Mutating a nanobody against a Variovorax PEBP family protein

The target is a PEBP family protein from Variovorax: MSQTPMSPWLLRWIGLPLRGRRAGDATLACNDPVLAALPQTLALHSDSFKHGHAMNVRQAGIGVGDNLSPELQWDTLPDGATHWALLIEDPDVPLRHAYVHGVASGPASVARLAEGELESYAGARPLPGHGPHRYVFQLFALTQPPDAPSTREQLMPLLRRHAVARGRLDGLFRRDWLRARPVAP

The starting binder is a 124-residue nanobody, numbered sequentially along its chain: QVQLQQSGGGLVQAGGSLRLSCAASGRVFGIANMGWFRQAPGKEREFVGGIMEIGGITTYADSVRGRFTISRDDAKATVYLQMNSLKPEDTAVYYCATSSDMGLVTSPEDFDIWGQGTQVTVSS

The two are predicted to dock like this:
């Protein structure tokens, strides 16, 4: 395809035959055998959506929305925890593994992230017509500094060694729009 | 953030070949599409070709179809642009880029992270 945008009906057609193909929950960090055993006691929530409900289009990636991470907040971390880590995954992609949408960490003194504050956030841009996708925000309380991991591969060993509690918040996003991506005039 | 390191450019005579490389490092996630763009002096950056993670589907601009080939080495997180039968009009700075959009993308605004660029010069 030369320099013209793809037809929106073509993009929908690509997602439709793949609707039943999803990575699945097994590869989510929260289902890692070590991490799944942790107390799920962190009250991760957002002012912009409830668990299991749709996120605003502002949270979708550039070209679909505004690529703004949602506002997130949680309560004080357990005694002994010095840091937190956040991993955002989409288990509904038609790939072998859940798709990473963000990796972040910070000190226990921070218990809130403002909308758009996550620089690593890659907003939702799922295949059109593929049905709803879950964007699983996974928060972990850590007893050691995580040394600013920037990938899932860097983060997972730190979580297995140092995480003592977890929390989860699911936001939904569906890209069923048939229109072409907005084109600048 | 993903960091993209390009290599492989240079000067070549018309009819010749070059192979460009683009290696991803650092925050290596969110790479659903990798694309190649080029920008000749005084012109806008244009799509050359791309490869989707889903199915390894490749797409090429009409001007390079049949002459350029994109391939991927998953083990090295590297994408290649093999350029054959080069013409003087292929002279440009070539950029690789990545996008987390799972659909097919061909416009620069749909790509999130860009390589530093590499000069390709094709002499007549």

All three binding loops meet the site. In CDR1, binder F29 lies against target residues V100 to V103, and the loop's backbone hydrogen-bonds to target Y99. CDR2 rests on target P94, L95 and L127. In CDR3, binder M102 sits among target V93, Y99, P126 and L127, while binder D101, D110 and D112 pair with target R175, R181 and R125, respectively.

All structures and binding changes here are computed, not measured in the lab. Each round mutates the current lead, meaning the best design so far.

Round 1. Relative to the starting design, V to H at position 28, S to V at position 100 and L to Y at position 104 are predicted to weaken the association greatly. The variant cannot be placed reliably on the target, so its contacts are unknown. Valine lacks the hydroxyl that binder S100 offers target R125, which may matter, but the three effects cannot be separated here.

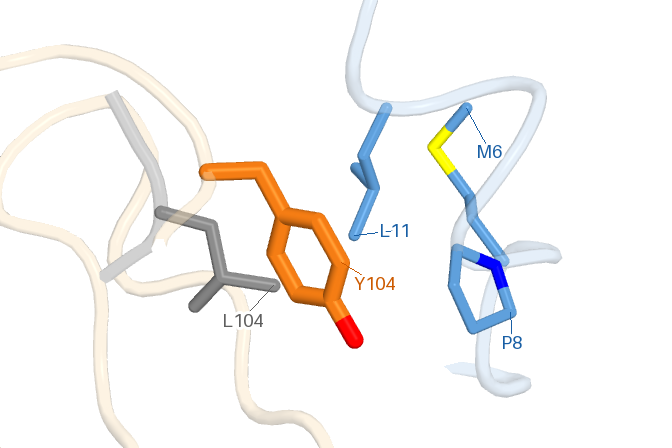
L to Y at position 104 near target M6, P8 and L11, with the old side chain gray, the new one orange and target residues blue. Here and below, any dashes link polar atoms that lie close in one sampled model; some don't hold up in repeat predictions, and the text doesn't count them.

Round 2. Changing T to I at position 59 and L to D at position 104 seems to hurt predicted binding badly, and no dependable complex emerges. Binder T59 has no stable contact to lose, whereas L104 leans on target L11. Putting a charged carboxylate against that nonpolar helix residue is a plausible cost.

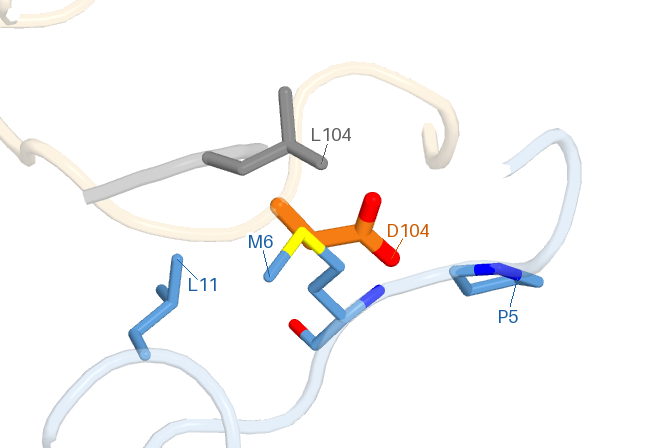
L to D at position 104, beside target P5, M6 and L11.

Round 3. One would expect the variant with G to N at position 26, I to L at position 54 and D to L at position 112 to bind far more weakly than the current lead. Its placement is uncertain. Leucine cannot keep the salt bridge from binder D112 to target R125, and the altered branching at position 54 may fit target P94 and L127 less well.

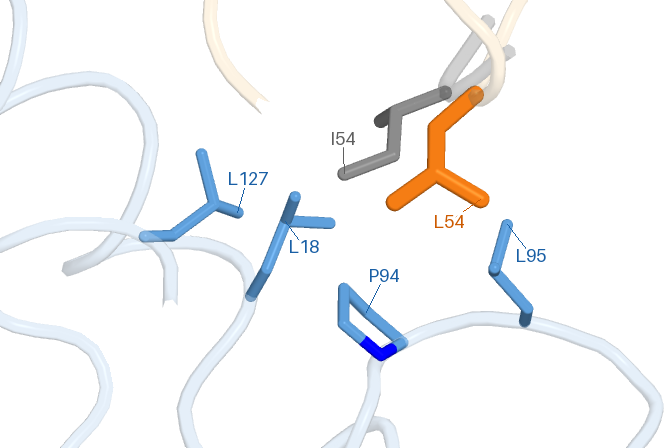
I to L at position 54, overlaid on the earlier pose near target P94, L95 and L127.

Round 4. With S to F at position 100, T to Y at position 106 and D to L at position 110, modelled affinity drops sharply, leaving no credible binding geometry. In the lead, binder S100 hydrogen-bonds to target R125 and binder D110 pairs with target R181. Hydrophobic replacements can supply neither interaction, so they probably suit this arginine-rich surface poorly.

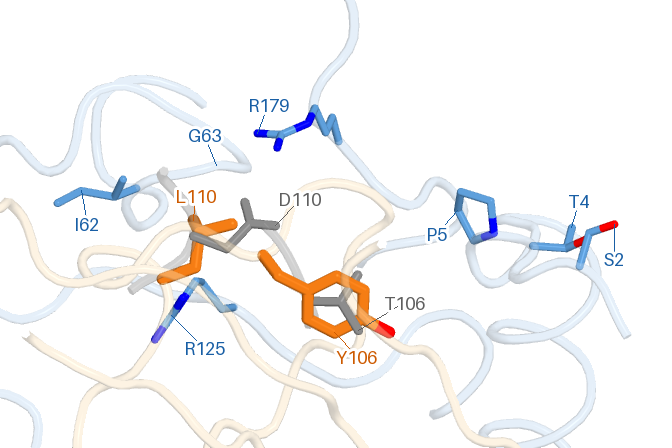
D to L at position 110 and T to Y at position 106, with target I62, R125 and R179.

Round 5. The predicted effect of F to I at position 29, E to L at position 53 and L to S at position 104 is much weaker binding. No clear pose results. Shrinking binder F29 and L104 may thin the packing on the target's V100 to V103 stretch and on its L11, while the contact with target L95 at binder position 53 could also suffer. The starting design remains the lead.

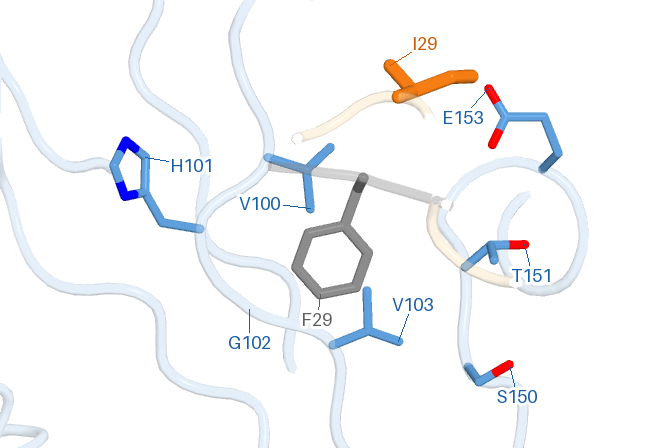
F to I at position 29, overlaid on the earlier pose near target V100, H101 and V103.

Round 6. Introduced alone into the current lead, L to Y at position 104 produces a gain in predicted binding. Tyrosine keeps the contact with target L11 and also reaches target P8, plausibly because a flat ring packs well against proline. This suggests that the loss in round 1 involves the accompanying mutations. Binder Y104 is carried forward.

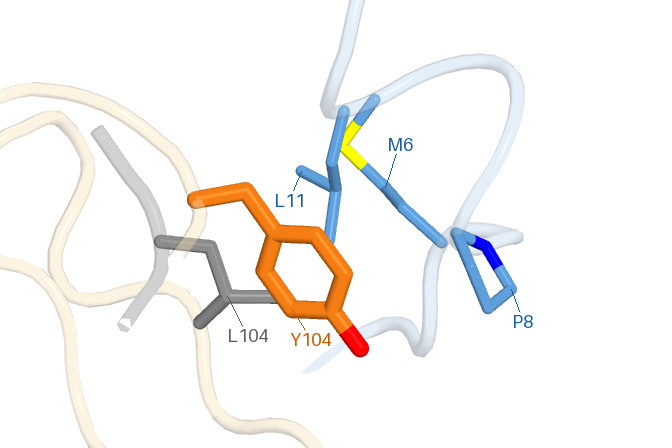
L to Y at position 104, with target M6, P8 and L11.

Round 7. Relative to the current lead, G to N at position 30, D to L at position 101, G to K at position 103 and D to E at position 112 greatly weaken the modelled association. The complex is too uncertain to read. Binder D101 forms salt bridges with target R125 and R175 in the lead, so removing its charge and adding a lysine nearby may turn attraction into repulsion.

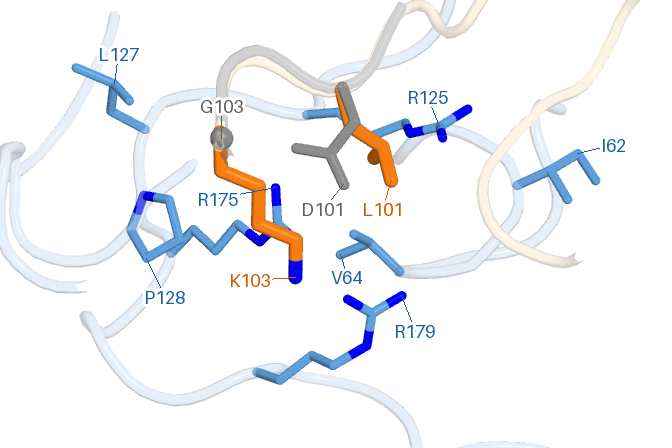
D to L at position 101 and G to K at position 103, overlaid on the earlier pose near target R125, P128 and R175.

Round 8. The D to W change at position 110 seems to hurt predicted binding. Tryptophan keeps the backbone hydrogen bond to target R125 and spreads over target G63, V64, R125 and R181, but gives up the salt bridge to R181. The added packing apparently does not repay the lost charge pair.

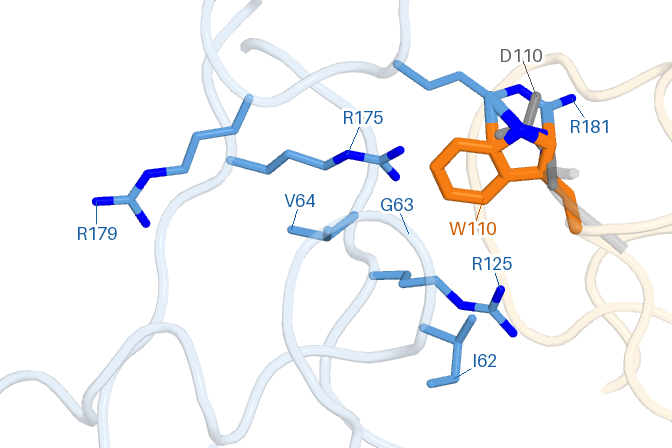
D to W at position 110, among target G63, V64, R125 and R181.

Round 9. One would expect the variant with D to N at position 112 to bind more weakly than the current lead. Asparagine is about the size of aspartate but neutral, and the salt bridge to target R125 disappears with no lasting contact in its place. Binder R27 also loses its packing against target S150. This single mutation points to the value of negative charge at position 112.

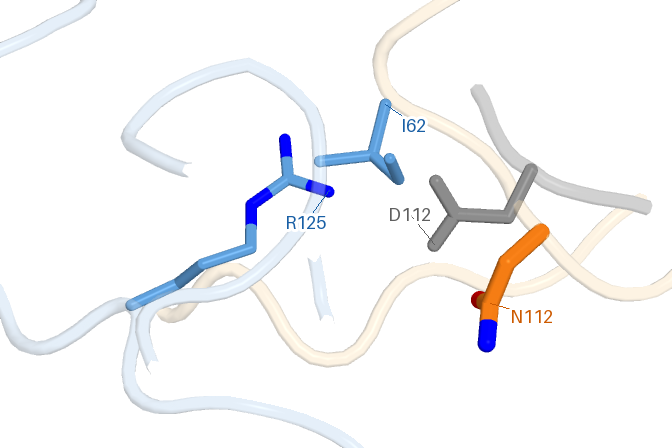
D to N at position 112, beside target I62 and R125.

Round 10. With G to L at position 55 and S to N at position 100, computed affinity climbs. Binder L55 just grazes target R21, where glycine makes no stable contact, and N100 preserves the hydrogen bond to target R125. Binder A32 now packs against target Y99, while binder R27 comes away from target S150. These small shifts do not clearly explain the gain. Both mutations are kept.

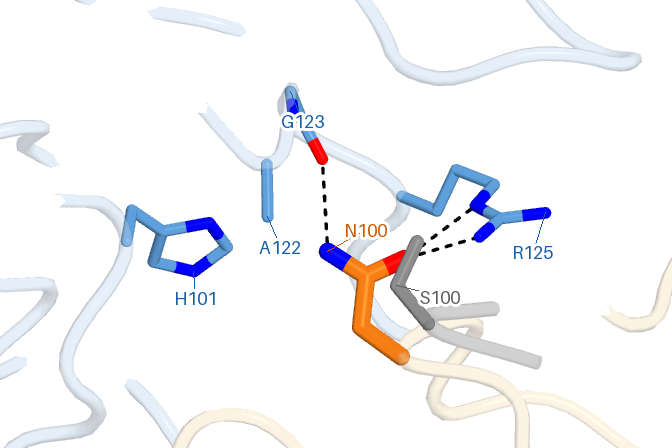
S to N at position 100, near target H101, A122 and R125.

Round 11. The expected effect of N to T at position 33, M to F at position 102 and D to E at position 112 is stronger binding. Binder F102 keeps methionine's contacts with target V93, L95, Y99, P126 and L127, and its ring may fill that hydrophobic pocket better. Binder E112 still pairs with target R125, and position 33 still makes no stable contact.

Elsewhere, the backbone of binder G30 gains a hydrogen bond to target Y99, and CDR2 reaches target Q3 and M6. Binder A32 stops packing against target Y99, and binder N100 loses its bond to target R125. All three mutations are carried forward and share the credit.

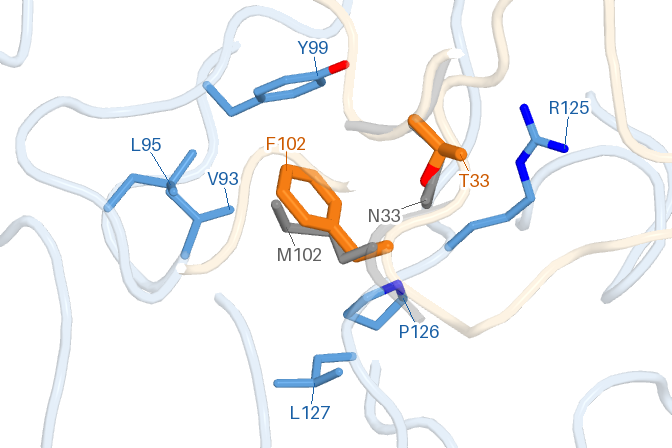
M to F at position 102 and N to T at position 33, with target V93, L95, Y99 and L127.

Round 12. Introduced into the current lead, A to L at position 32, N to S at position 100, F to G at position 102 and E to D at position 112 produce a large loss in predicted binding. No trustworthy pose remains. Earlier leads tolerate S100 and D112, so suspicion falls on glycine emptying the hydrophobic pocket, or on binder L32 crowding target Y99.

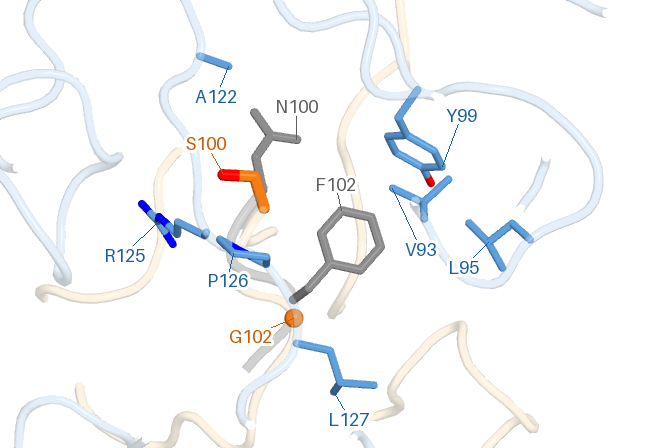
F to G at position 102 and N to S at position 100, with target V93, Y99, R125 and L127.

Round 13. Relative to the current lead, G to L at position 103 weakens the predicted association. Glycine only brushes target R125, P128 and R175, whereas leucine presses against target R12, P128, R175 and A180, and binder Y104 reaches target V183. However, binder T58 loses a backbone hydrogen bond with target M6, and binder T59 leaves target L11. The extra bulk may displace the target's N-terminal segment, so new local contacts come at a price.

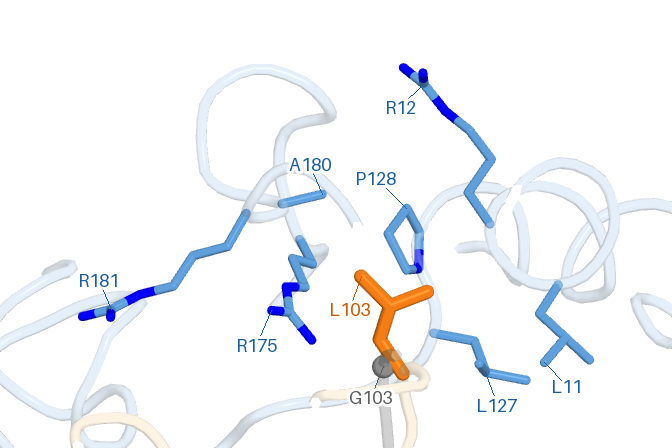
G to L at position 103, among target R12, P128, R175 and A180.

Round 14. Changing L to Y at position 55 and S to Y at position 99 seems to hurt modelled binding severely, and the binder finds no well-defined placement. In this lead, binder L55 makes a backbone hydrogen bond to target T4, and binder S99 skims target R125. There may be too little room for a large ring at one or both positions.

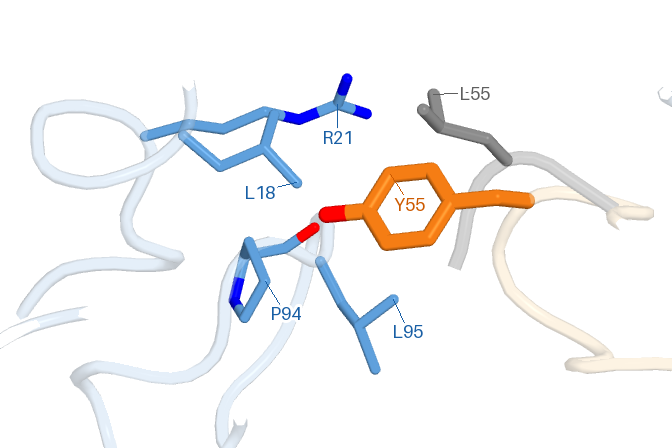
L to Y at position 55, overlaid on the earlier pose near target L18, R21 and P94.

Round 15. One would expect the variant with R to L at position 27, V to T at position 28, F to S at position 29 and Y to N at position 104 to bind more tightly than the current lead. The pose shifts. Binder T28 packs against target V103 and hydrogen-bonds to the backbone of target S150, where valine only grazes target T151. Binder S29 trades the ring's broad packing for contact with target Y99 and a hydrogen bond to the backbone of target V100. Binder N100 also reaches target A122.

In exchange, binder L27 merely brushes target T151, and binder N104 keeps target L11 but not P8. Binder M52 and T59 leave target L11, and binder D110 parts from target R181. Small hydroxyl side chains that satisfy exposed backbone may outweigh these losses, though no mutation is isolated. All four are kept.

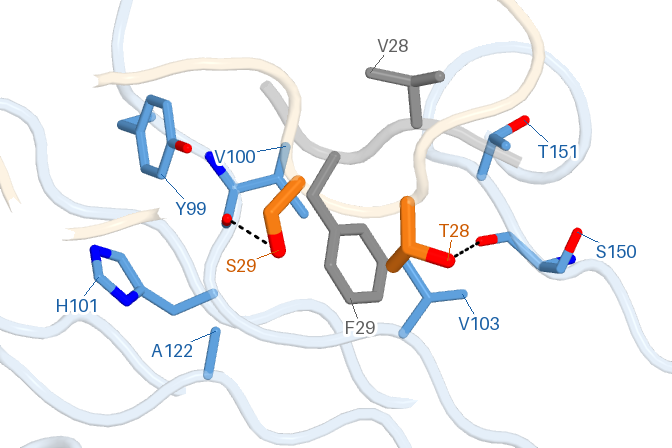
F to S at position 29 and V to T at position 28, with target Y99, V100, V103 and S150.

Round 16. With N to S at position 100, F to M at position 102 and N to L at position 104, predicted affinity slips. All three restore starting residues. Binder S100 hydrogen-bonds to target R125 instead of Y99 and no longer reaches target A122, while binder A32 swaps its backbone bond to target Y99 for packing. Binder M102 touches the same pocket residues as phenylalanine, and L104 leaves target L11 for a faint contact with L178. Poorer hydrogen bonding around target Y99 is one possible cause.

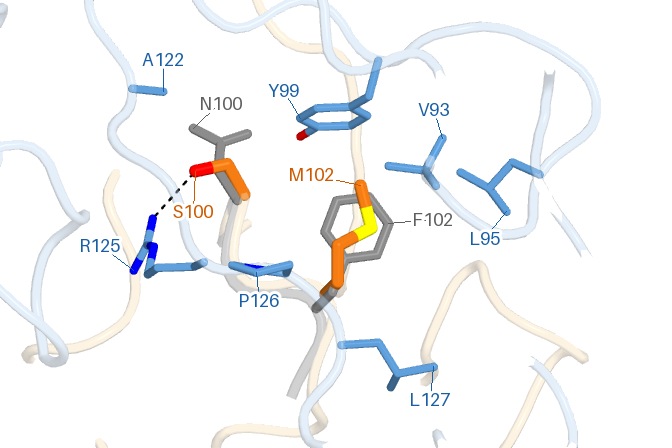
F to M at position 102 and N to S at position 100, with target Y99, A122, R125 and L127.

Round 17. The computed effect of L to W at position 55 and F to G at position 102 is far weaker binding, with no reliable complex. As in round 12, glycine leaves nothing to fill the hydrophobic pocket. As in round 14, a large ring arrives at position 55, where leucine now lightly touches target L18 and R21. Either could be responsible, and neither is kept.

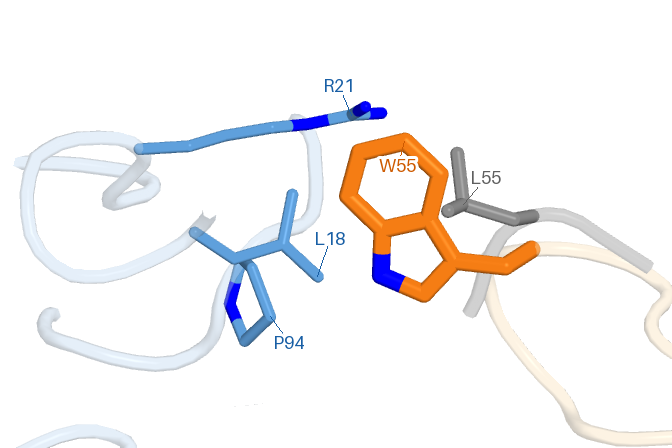
L to W at position 55, overlaid on the earlier pose near target L18, R21 and P94.

The best design is the lead from round 15, which has a confidently modelled interface and is predicted to bind far better than the start. It carries the new residues L27, T28, S29, T33, L55, N100, F102, N104 and E112.

Its sequence is: QVQLQQSGGGLVQAGGSLRLSCAASGLTSGIATMGWFRQAPGKEREFVGGIMEILGITTYADSVRGRFTISRDDAKATVYLQMNSLKPEDTAVYYCATSNDFGNVTSPEDFEIWGQGTQVTVSS

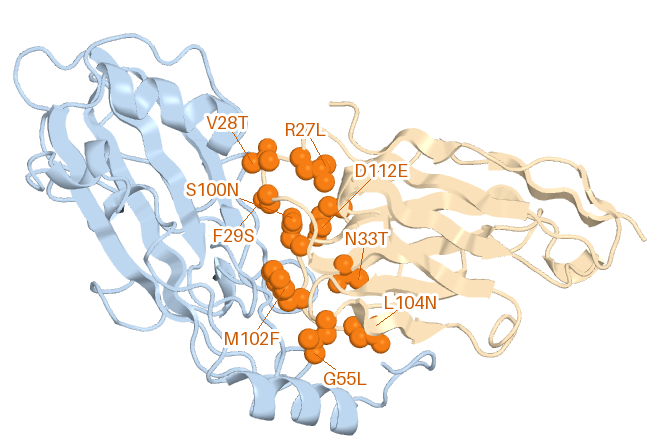
The final complex, with the target pale blue, the binder pale orange and side chains that differ from the start as orange spheres.

For this target, the predictions favor a hydrophobic anchor flanked by acids. Binder position 102 suits a large nonpolar side chain, phenylalanine in the best design, lying against target V93, L95, Y99, P126 and L127. Acids at binder positions 101, 110 and 112 meet target R175, R179 and R125 in the final pose. Single mutations support keeping the charge at 110 and 112, and either aspartate or glutamate makes the bridge at 112.

Around that core, the predictions favor small hydrogen-bonding residues, although these are only tested in combination: binder T28 and S29 for the target's backbone, and N100 for target Y99, which the binder's backbone at 30 and 32 also engages. Binder E53 and I54 cover target L95, P94 and L127. Position 104 faces target L11, where tyrosine improves on leucine and asparagine serves in the shifted pose.

The clearest things to avoid are removing the charge at 110 or 112 and adding bulk at binder G103. Combined mutations also argue, less directly, against glycine at 102, loss of the acid at 101 and large aromatic rings at 55.